Interviewer: A tyrosine flanked by arginines stands out on one helix of this site. It belongs to a heavy metal-responsive transcriptional regulator from Actinomycetota, and we start with a 63-residue minibinder.

The target, possibly one domain of the protein: MTDMTVSELGRRTGTTADTIRYYQRIGLLPDVARSPAGYRLFTDSDVERLAFIKRAQRFGLQLDQISELLGVRDRGLCPCGHTRELLTGRLEELDEQLESLSRLRADIEHLLQGDSPSEADDAWPCGSGLIEIGARPKGGRK

The starting binder: SEELERLFRRKFRENRSFFAQQFGFSEDEDDDDDDDKIAFALDFFMNDAPPDIRVKLLRVLLQ

Folding the sequences together gives this model.
């Protein structure tokens, strides 16, 4: 059993000491033993638990959702079904954003093809009455 | 930076409902806990937020 300081735990998990303290205050991490000098002592079990929390957060799960998953794990059960539901919802949110980005990309690509004026509602960027100067690609301005 | 932290603190107070929904903060906590929540949310914004959520947070900071 290897004990470590909060600084070592943070280094191993990419988590600041302030965030670790906050997780303990709200009950996502349990209270831990202290050294005779008063430092909190963490174990490899705490590393695993914090890694679970950080991964869930990076997937975009909220603290109360993570608490529910940890509660099931703390009872010795796998929160597999509920995790699947939460991640499916995140996928649906991400799919909506990907579709929006794909539409924007397609709009730009269509504009750069530049050969279907009956499909365009305007003459952007030139507008009516303006003439393109030179032969440089439009993207070169940016 | 201290400027980013001040902005974040101000926007947190102006948009409590958004931050509560975004992070799943308990609605039963006193206003005294704002400092801990603000520090957590800022660290999340800087280090852990996935791109779509980081953009949502950025929009609140810039409004």
């Amino acid at each position: 059993m290897t004990d470590m300081t909060v600084s070592e735990l943070g280094r191993r998990t990419g988590t600041t000491a302030d965030t670790i303290r906050y997780y303990q205050r709200i009950g996502l991490l349990p209270d831990v033993a202290r050294s005779p000098a008063g430092y909190r002592l963490f174990t490899d079990s705490d590393v695993e638990r914090l890694a679970f929390i950080k991964r869930a957060q990076r997937f975009g799960l909220q603290l109360d959702q993570i608490s529910e998953l940890l509660g099931v794990r703390d009872r010795g059960l796998c929160p597999c079904g509920h995790t699947r539901e939460l991640l499916t919802g995140r996928l649906e949110e991400l799919d909506e954003q990907l579709e929006s980005l794909s539409r924007l990309r397609a709009d730009i690509e269509h504009l750069l093809q530049g050969d279907s004026p009956s499909e365009a509602d305007d003459a952007w960027p030139c507008g009516s009455g303006l003439i393109e100067i030179g032969a440089r690609p439009k993207g070169g301005r940016k | 930076s201290e400027e980013l932290e001040r902005l974040f603190r101000r926007k947190f107070r102006e948009n409590r409902s958004f931050f509560a929904q975004q992070f799943g903060f308990s609605e039963d906590e006193d206003d005294d806990d704002d400092d801990d929540k603000i520090a957590f949310a800022l660290d999340f914004f800087m280090n852990d937020a996935p791109p779509d959520i980081r953009v949502k947070l950025l929009r609140v900071l810039l409004q």

How do they meet?

Designer: That tyrosine, target Y22, lies against binder F25, D36, K37 and F40. Binder helix 2 hydrogen-bonds to target Q62 and L63, while acidic residues on helices 3 and 4 pair with target R25, K54, R58 and R90. All structures and outcomes here are model predictions, and experiments might disagree. Each trial edits the parent, meaning the best binder so far.

Interviewer: The first trial is E29→R and D48→Y. Loop residue E29 has no steady contact, while D48, on helix 3, forms salt bridges with target K54 and R58. Is this favourable for binding?

Designer: No, it is predicted to be unfavourable. No reliable pose emerges. Tyrosine cannot replace those charge pairs, which may matter, but the edits aren't separated.

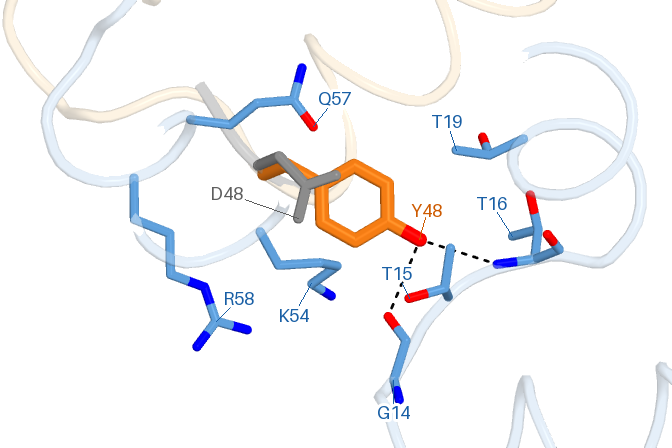
D48→Y near target K54, Q57 and R58, with the old side chain gray, the new one orange and target residues blue. Dashes in these pictures mark polar contacts in a single prediction; some don't hold up in repeat predictions, and the text doesn't count them.

Interviewer: Next are F44→Y, D52→E and I53→V. F44 rests on target Q57. On helix 4, D52 pairs with target R90 and touches L94 and Q97, and I53 covers target G60. Does binding improve or worsen?

Designer: It worsens in the prediction. The binder's placement is uncertain, so contacts can't identify the cause.

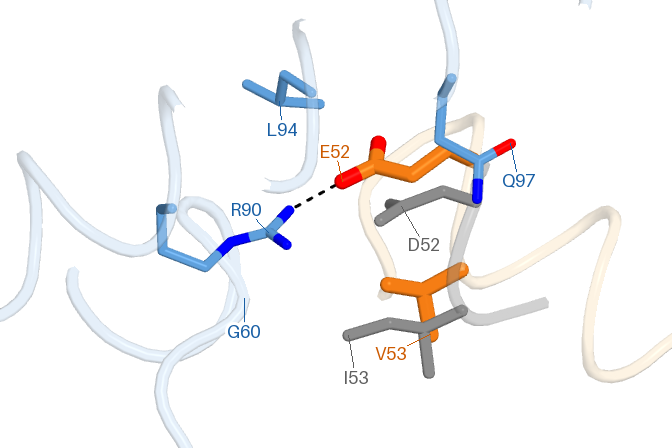
D52→E and I53→V near target G60, R90, L94 and Q97.

Interviewer: Do D52→E and I53→V help or hurt without the edit at 44?

Designer: They hurt predicted binding badly, again without a dependable pose. Both are conservative, so helix 4 may be sensitive to side-chain length. Y44 perhaps softened the previous loss.

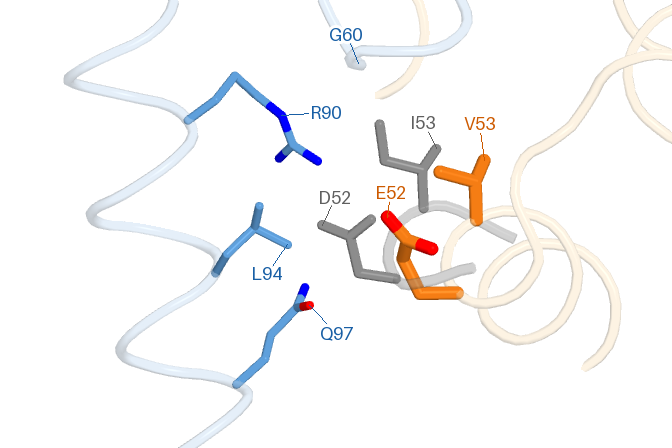
D52→E and I53→V beside target G60, R90, L94 and Q97.

Interviewer: F40, on helix 3, contacts target T19, Y22, Y23, Q57 and L63. Is F40→P favourable?

Designer: It is predicted to be neutral, so the parent stays. Proline keeps target T19 and Y22. Binder F25 loses its contacts, while binder A39 gains target D18. The ring seems dispensable, even though proline usually strains a helix.

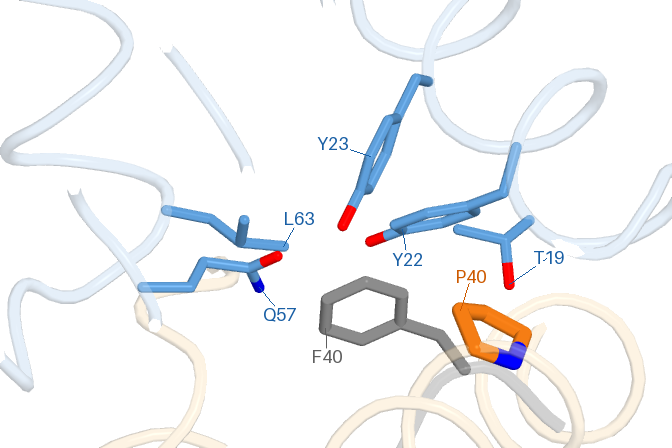
F40→P among target T19, Y22, Y23, Q57 and L63.

Interviewer: Now F23→V, D48→W and D52→N. F23 bonds backbone to backbone with target L63, and the aspartates hold their salt bridges. Better or worse?

Designer: Far worse, as modelled, with no trustworthy pose. Removing acids that face target K54, R58 and R90 is a plausible cause, though V23 could contribute.

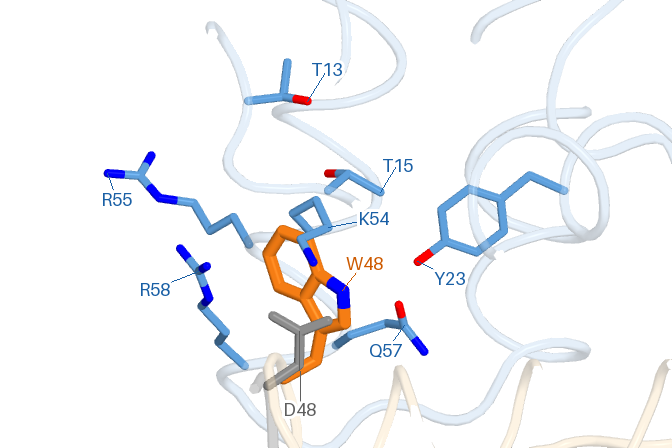
D48→W, laid onto the parent's pose, near target K54, Q57 and R58.

Interviewer: D43, on helix 3, hydrogen-bonds to target T19, and D52 pairs with target R90. Do D43→F and D52→L help or hurt?

Designer: They are expected to hurt greatly. The complex has no settled arrangement. Neither hydrophobic side chain can make the old polar bonds, which may explain it.

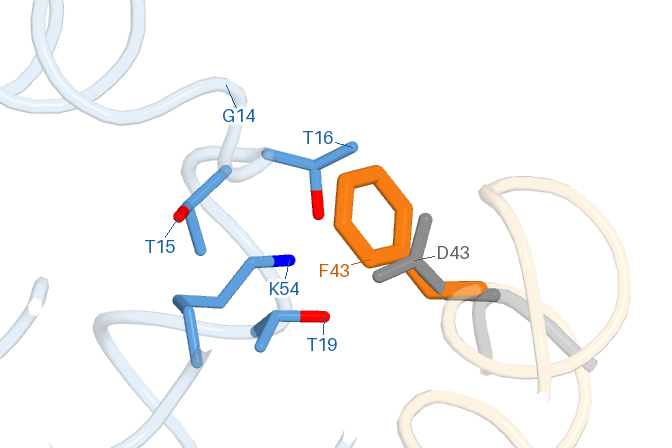
D43→F, laid onto the parent's pose, near target T16, T19 and K54.

Interviewer: Take Q21→S and D36→L. Q21, on helix 2, has a backbone hydrogen bond with target Q62. D36, on helix 3, touches target Y22 and forms a salt bridge with R25. Are these favourable?

Designer: Yes, predicted binding improves, and this becomes the parent. S21 keeps the bond, and L36 spreads across target D18, R21, Y22 and R25. Binder A39 and D43 gain target D18 and T16, respectively. Leucine probably suits the ring and the arginines' carbon stems, although S21 may share the credit.

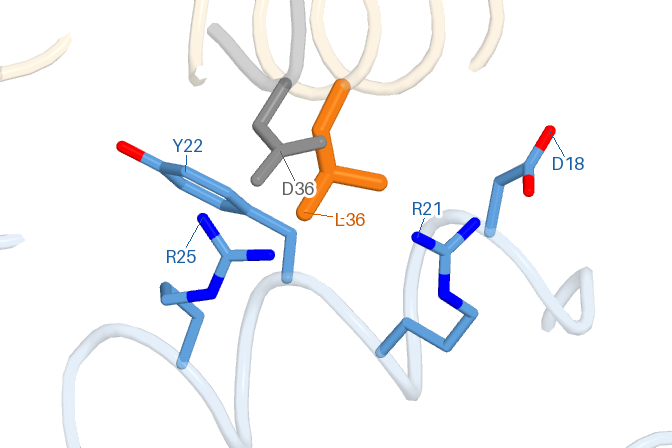
D36→L against target D18, R21, Y22 and R25.

Interviewer: I53 sits on target G60. Does I53→D improve or worsen binding?

Designer: It worsens the computed binding. Aspartate hardly reaches target G60. Glycine leaves its backbone exposed, and a larger nonpolar side chain probably covers it better.

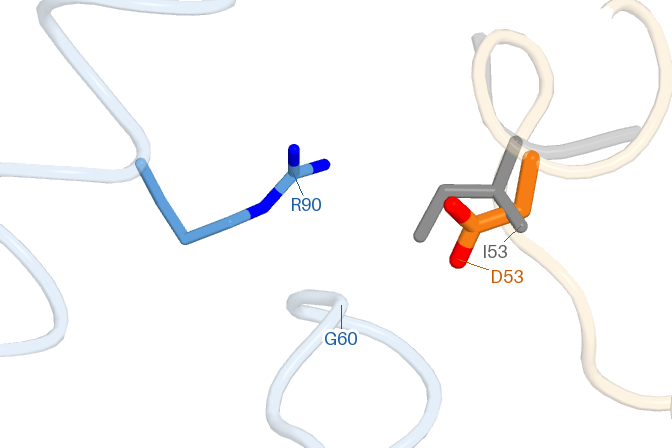
I53→D near target G60 and R90.

Interviewer: What about S26→P in the loop, with R59→S and V60→F on helix 4? None of the old residues has a steady contact.

Designer: They help in the prediction, and all are carried forward. P26 meets target I26, while S59 and F60 make no lasting contact, and binder D52 loses a hydrogen bond to target Q97. Proline may add nonpolar contact and stiffen the loop, but its share isn't isolated.

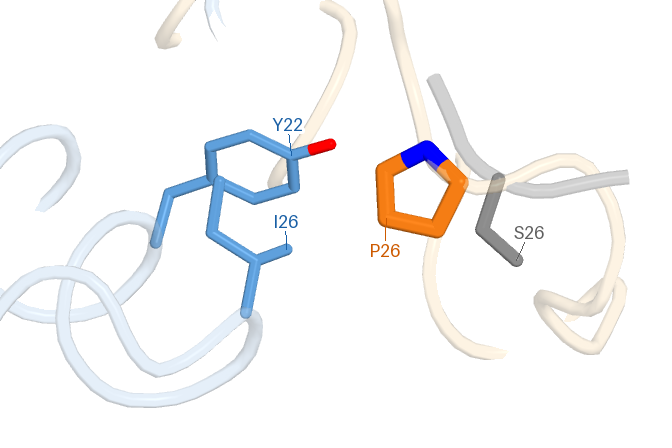
S26→P near target Y22 and I26.

Interviewer: In this parent, E29 hydrogen-bonds to target Y22, and D48 and D52 retain their salt bridges. Are E29→Q, D48→S and D52→E favourable?

Designer: No, they are predicted to be strongly unfavourable. Q29 lets go, and S48 only grazes target K54 and R58. E52 still pairs with target R90 but loses Q97, and binder I53 leaves target G60. Lost charge pairing and a displaced helix 4 could both contribute.

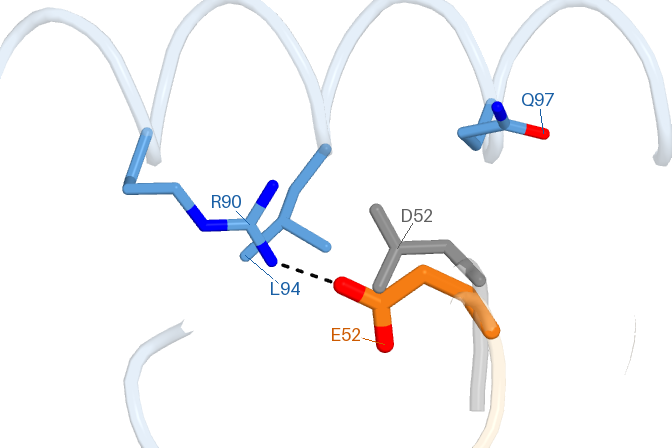
D52→E near target R90, L94 and Q97.

Interviewer: E5, on helix 1, has no steady contact with the target. Does E5→R improve or worsen things?

Designer: Predicted binding worsens. The arginine makes no steady contact either, so the interface doesn't explain it.

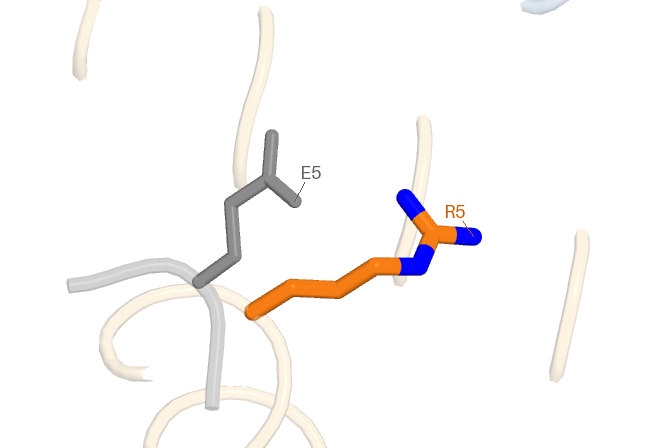
E5→R, with no target residue close enough to draw.

Interviewer: L36 lies across target D18, R21, Y22 and R25. Does L36→K help or hurt?

Designer: It hurts a great deal in the model. Lysine touches only target R25, putting like charges together, and binder A39 and D52 lose target D18 and Q97, respectively. Repulsion and lost packing are the likely reasons. This single edit supports leucine's value here.

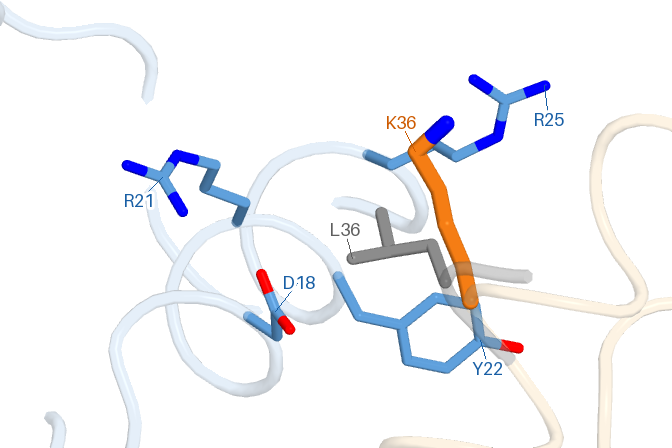
L36→K beside target D18, R21, Y22 and R25.

Interviewer: E29→T and D48→G replace residues bonded to target Y22 and to target K54 and R58, respectively. Is that favourable?

Designer: No, the prediction is unfavourable. T29 has no stable contact, and G48 merely brushes target Q57 and R58. The missing salt bridges may be responsible, and glycine can also loosen a helix.

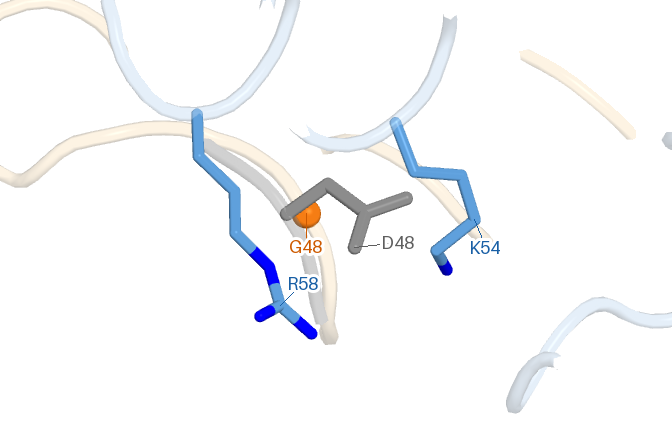
D48→G near target K54 and R58.

Interviewer: Next come Q22→M, E29→L and I53→R. Q22, on helix 2, has a backbone bond with target Q62, E29 holds target Y22, and I53 covers target G60. Better or worse?

Designer: Worse, as computed. M22 keeps the bond, and L29 just skims target R25. R53 bonds to the backbone of target G60 and pairs with E93, but sits near positive R90. That repulsion might offset the new bonds, though any of the edits could be costly.

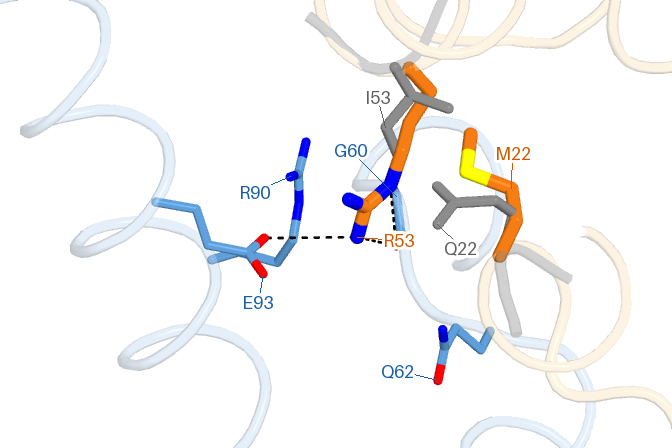
I53→R and Q22→M with target G60, Q62, R90 and E93.

Interviewer: Do E29→G, F40→A and I53→L help or hurt? The old residues touch target Y22, the patch around target Y23, and target G60, respectively.

Designer: Neither, according to the prediction, so the parent stays. G29 loses contact, A40 keeps target T19 and Y22, and L53 still covers target G60. Binder D43 and D52 gain hydrogen bonds to target T16 and Q97, respectively. Those may compensate, but neither E29 nor the F40 ring looks essential.

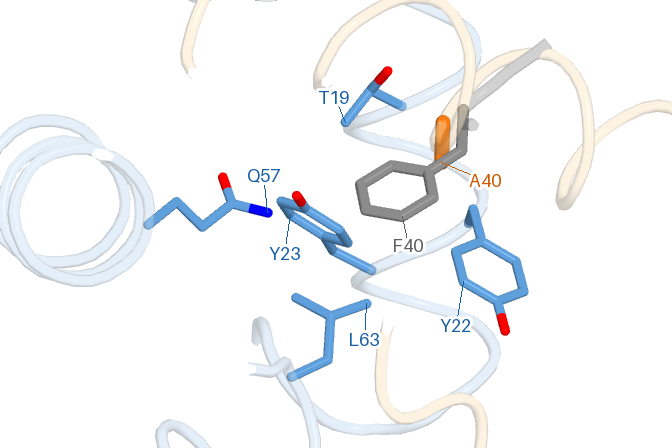
F40→A among target T19, Y22, Y23, Q57 and L63.

Interviewer: F44, on helix 3, leans on target Q57. Is F44→I favourable?

Designer: Yes, it is predicted to be favourable, and it joins the parent. I44 only lightly touches target Y23 and Q57, and binder D52 loses target Q97. The contacts don't explain the gain, though less bulk might let the helix settle.

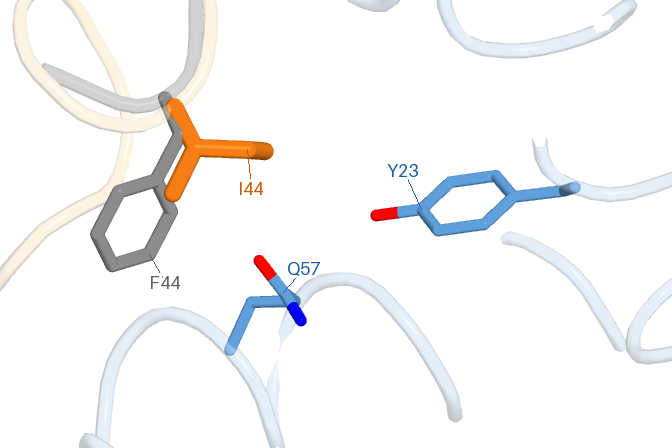
F44→I near target Y23 and Q57.

Interviewer: Q22 still has its backbone bond with target Q62. Does Q22→M alone improve or worsen binding?

Designer: It worsens modelled binding. The bond survives, but binder D33 loses a backbone bond with target R25, and binder D48 stops packing against target K54. Binder K37 also leaves like-charged target R25. A subtle shift in the pose may be responsible.

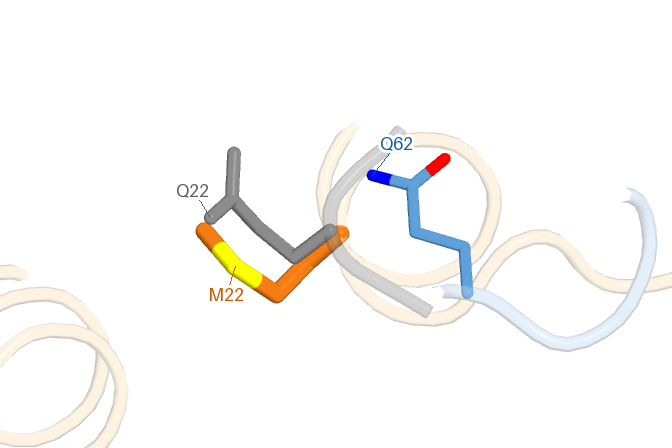
Q22→M beside target Q62.

Interviewer: Loop residue D33 holds target R25 through a salt bridge and a backbone bond. K37, on helix 3, touches target Y22 near R25. Do D33→R and K37→S help or hurt?

Designer: They hurt predicted binding severely. R33 meets target R25 with the same charge, and S37 scarcely reaches target Y22. Binder G24 loses its backbone bond with target D64, and binder D48 its packing on target K54. Charge reversal is a likely cause, but it isn't isolated.

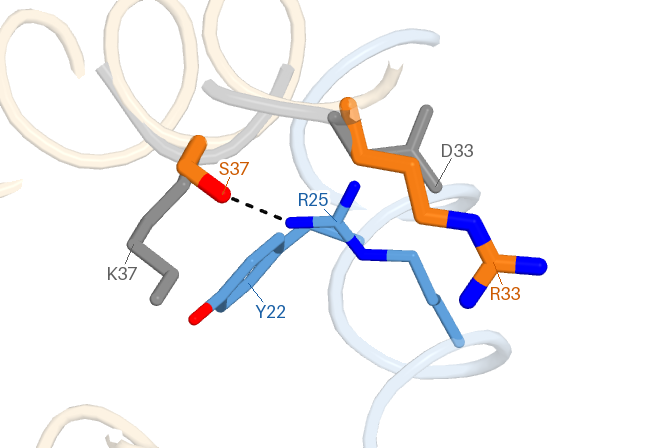
D33→R and K37→S near target Y22 and R25.

Interviewer: Which design is best overall?

Designer: The one carrying Q21→S, S26→P, D36→L, F44→I, R59→S and V60→F. It is predicted to bind far better than the start, with a confidently modelled interface.

Its sequence: SEELERLFRRKFRENRSFFASQFGFPEDEDDDDDDLKIAFALDIFMNDAPPDIRVKLLSFLLQ

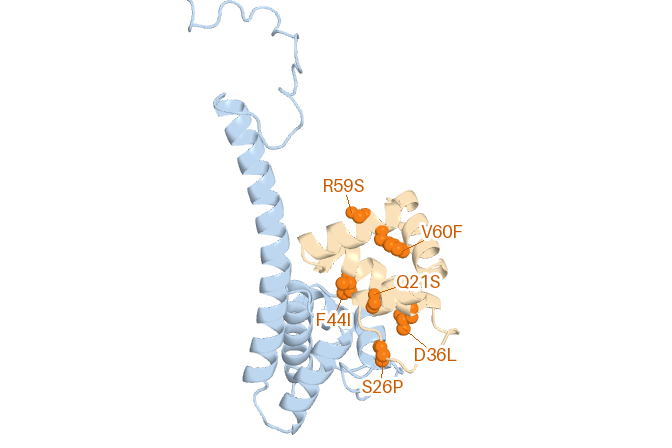
The final complex, with the target pale blue, the binder pale orange and side chains that differ from the start as orange spheres.

Interviewer: What does this target want from a binder?

Designer: The predictions favour nonpolar packing with well-placed acids. They favour leucine at binder 36 against target Y22, isoleucine or perhaps leucine at 53 over target G60, and isoleucine over phenylalanine at 44. Proline at 26 suits target I26, though it arrived with other edits. Binder residues 21 to 24 hold target Q62 to D64 through backbone bonds, with glutamine preferred to methionine at 22, while position 40 tolerates smaller side chains.

They also favour keeping binder D33 opposite target R25, D43 at target T19, D48 at target K54 and R58, and D52 at target R90, although these were only changed in combinations. Avoid positive charges facing target R25 from 33 or 36, charged residues at 53, and arginine at 5. Even glutamate at 52 appears only in designs predicted to bind worse.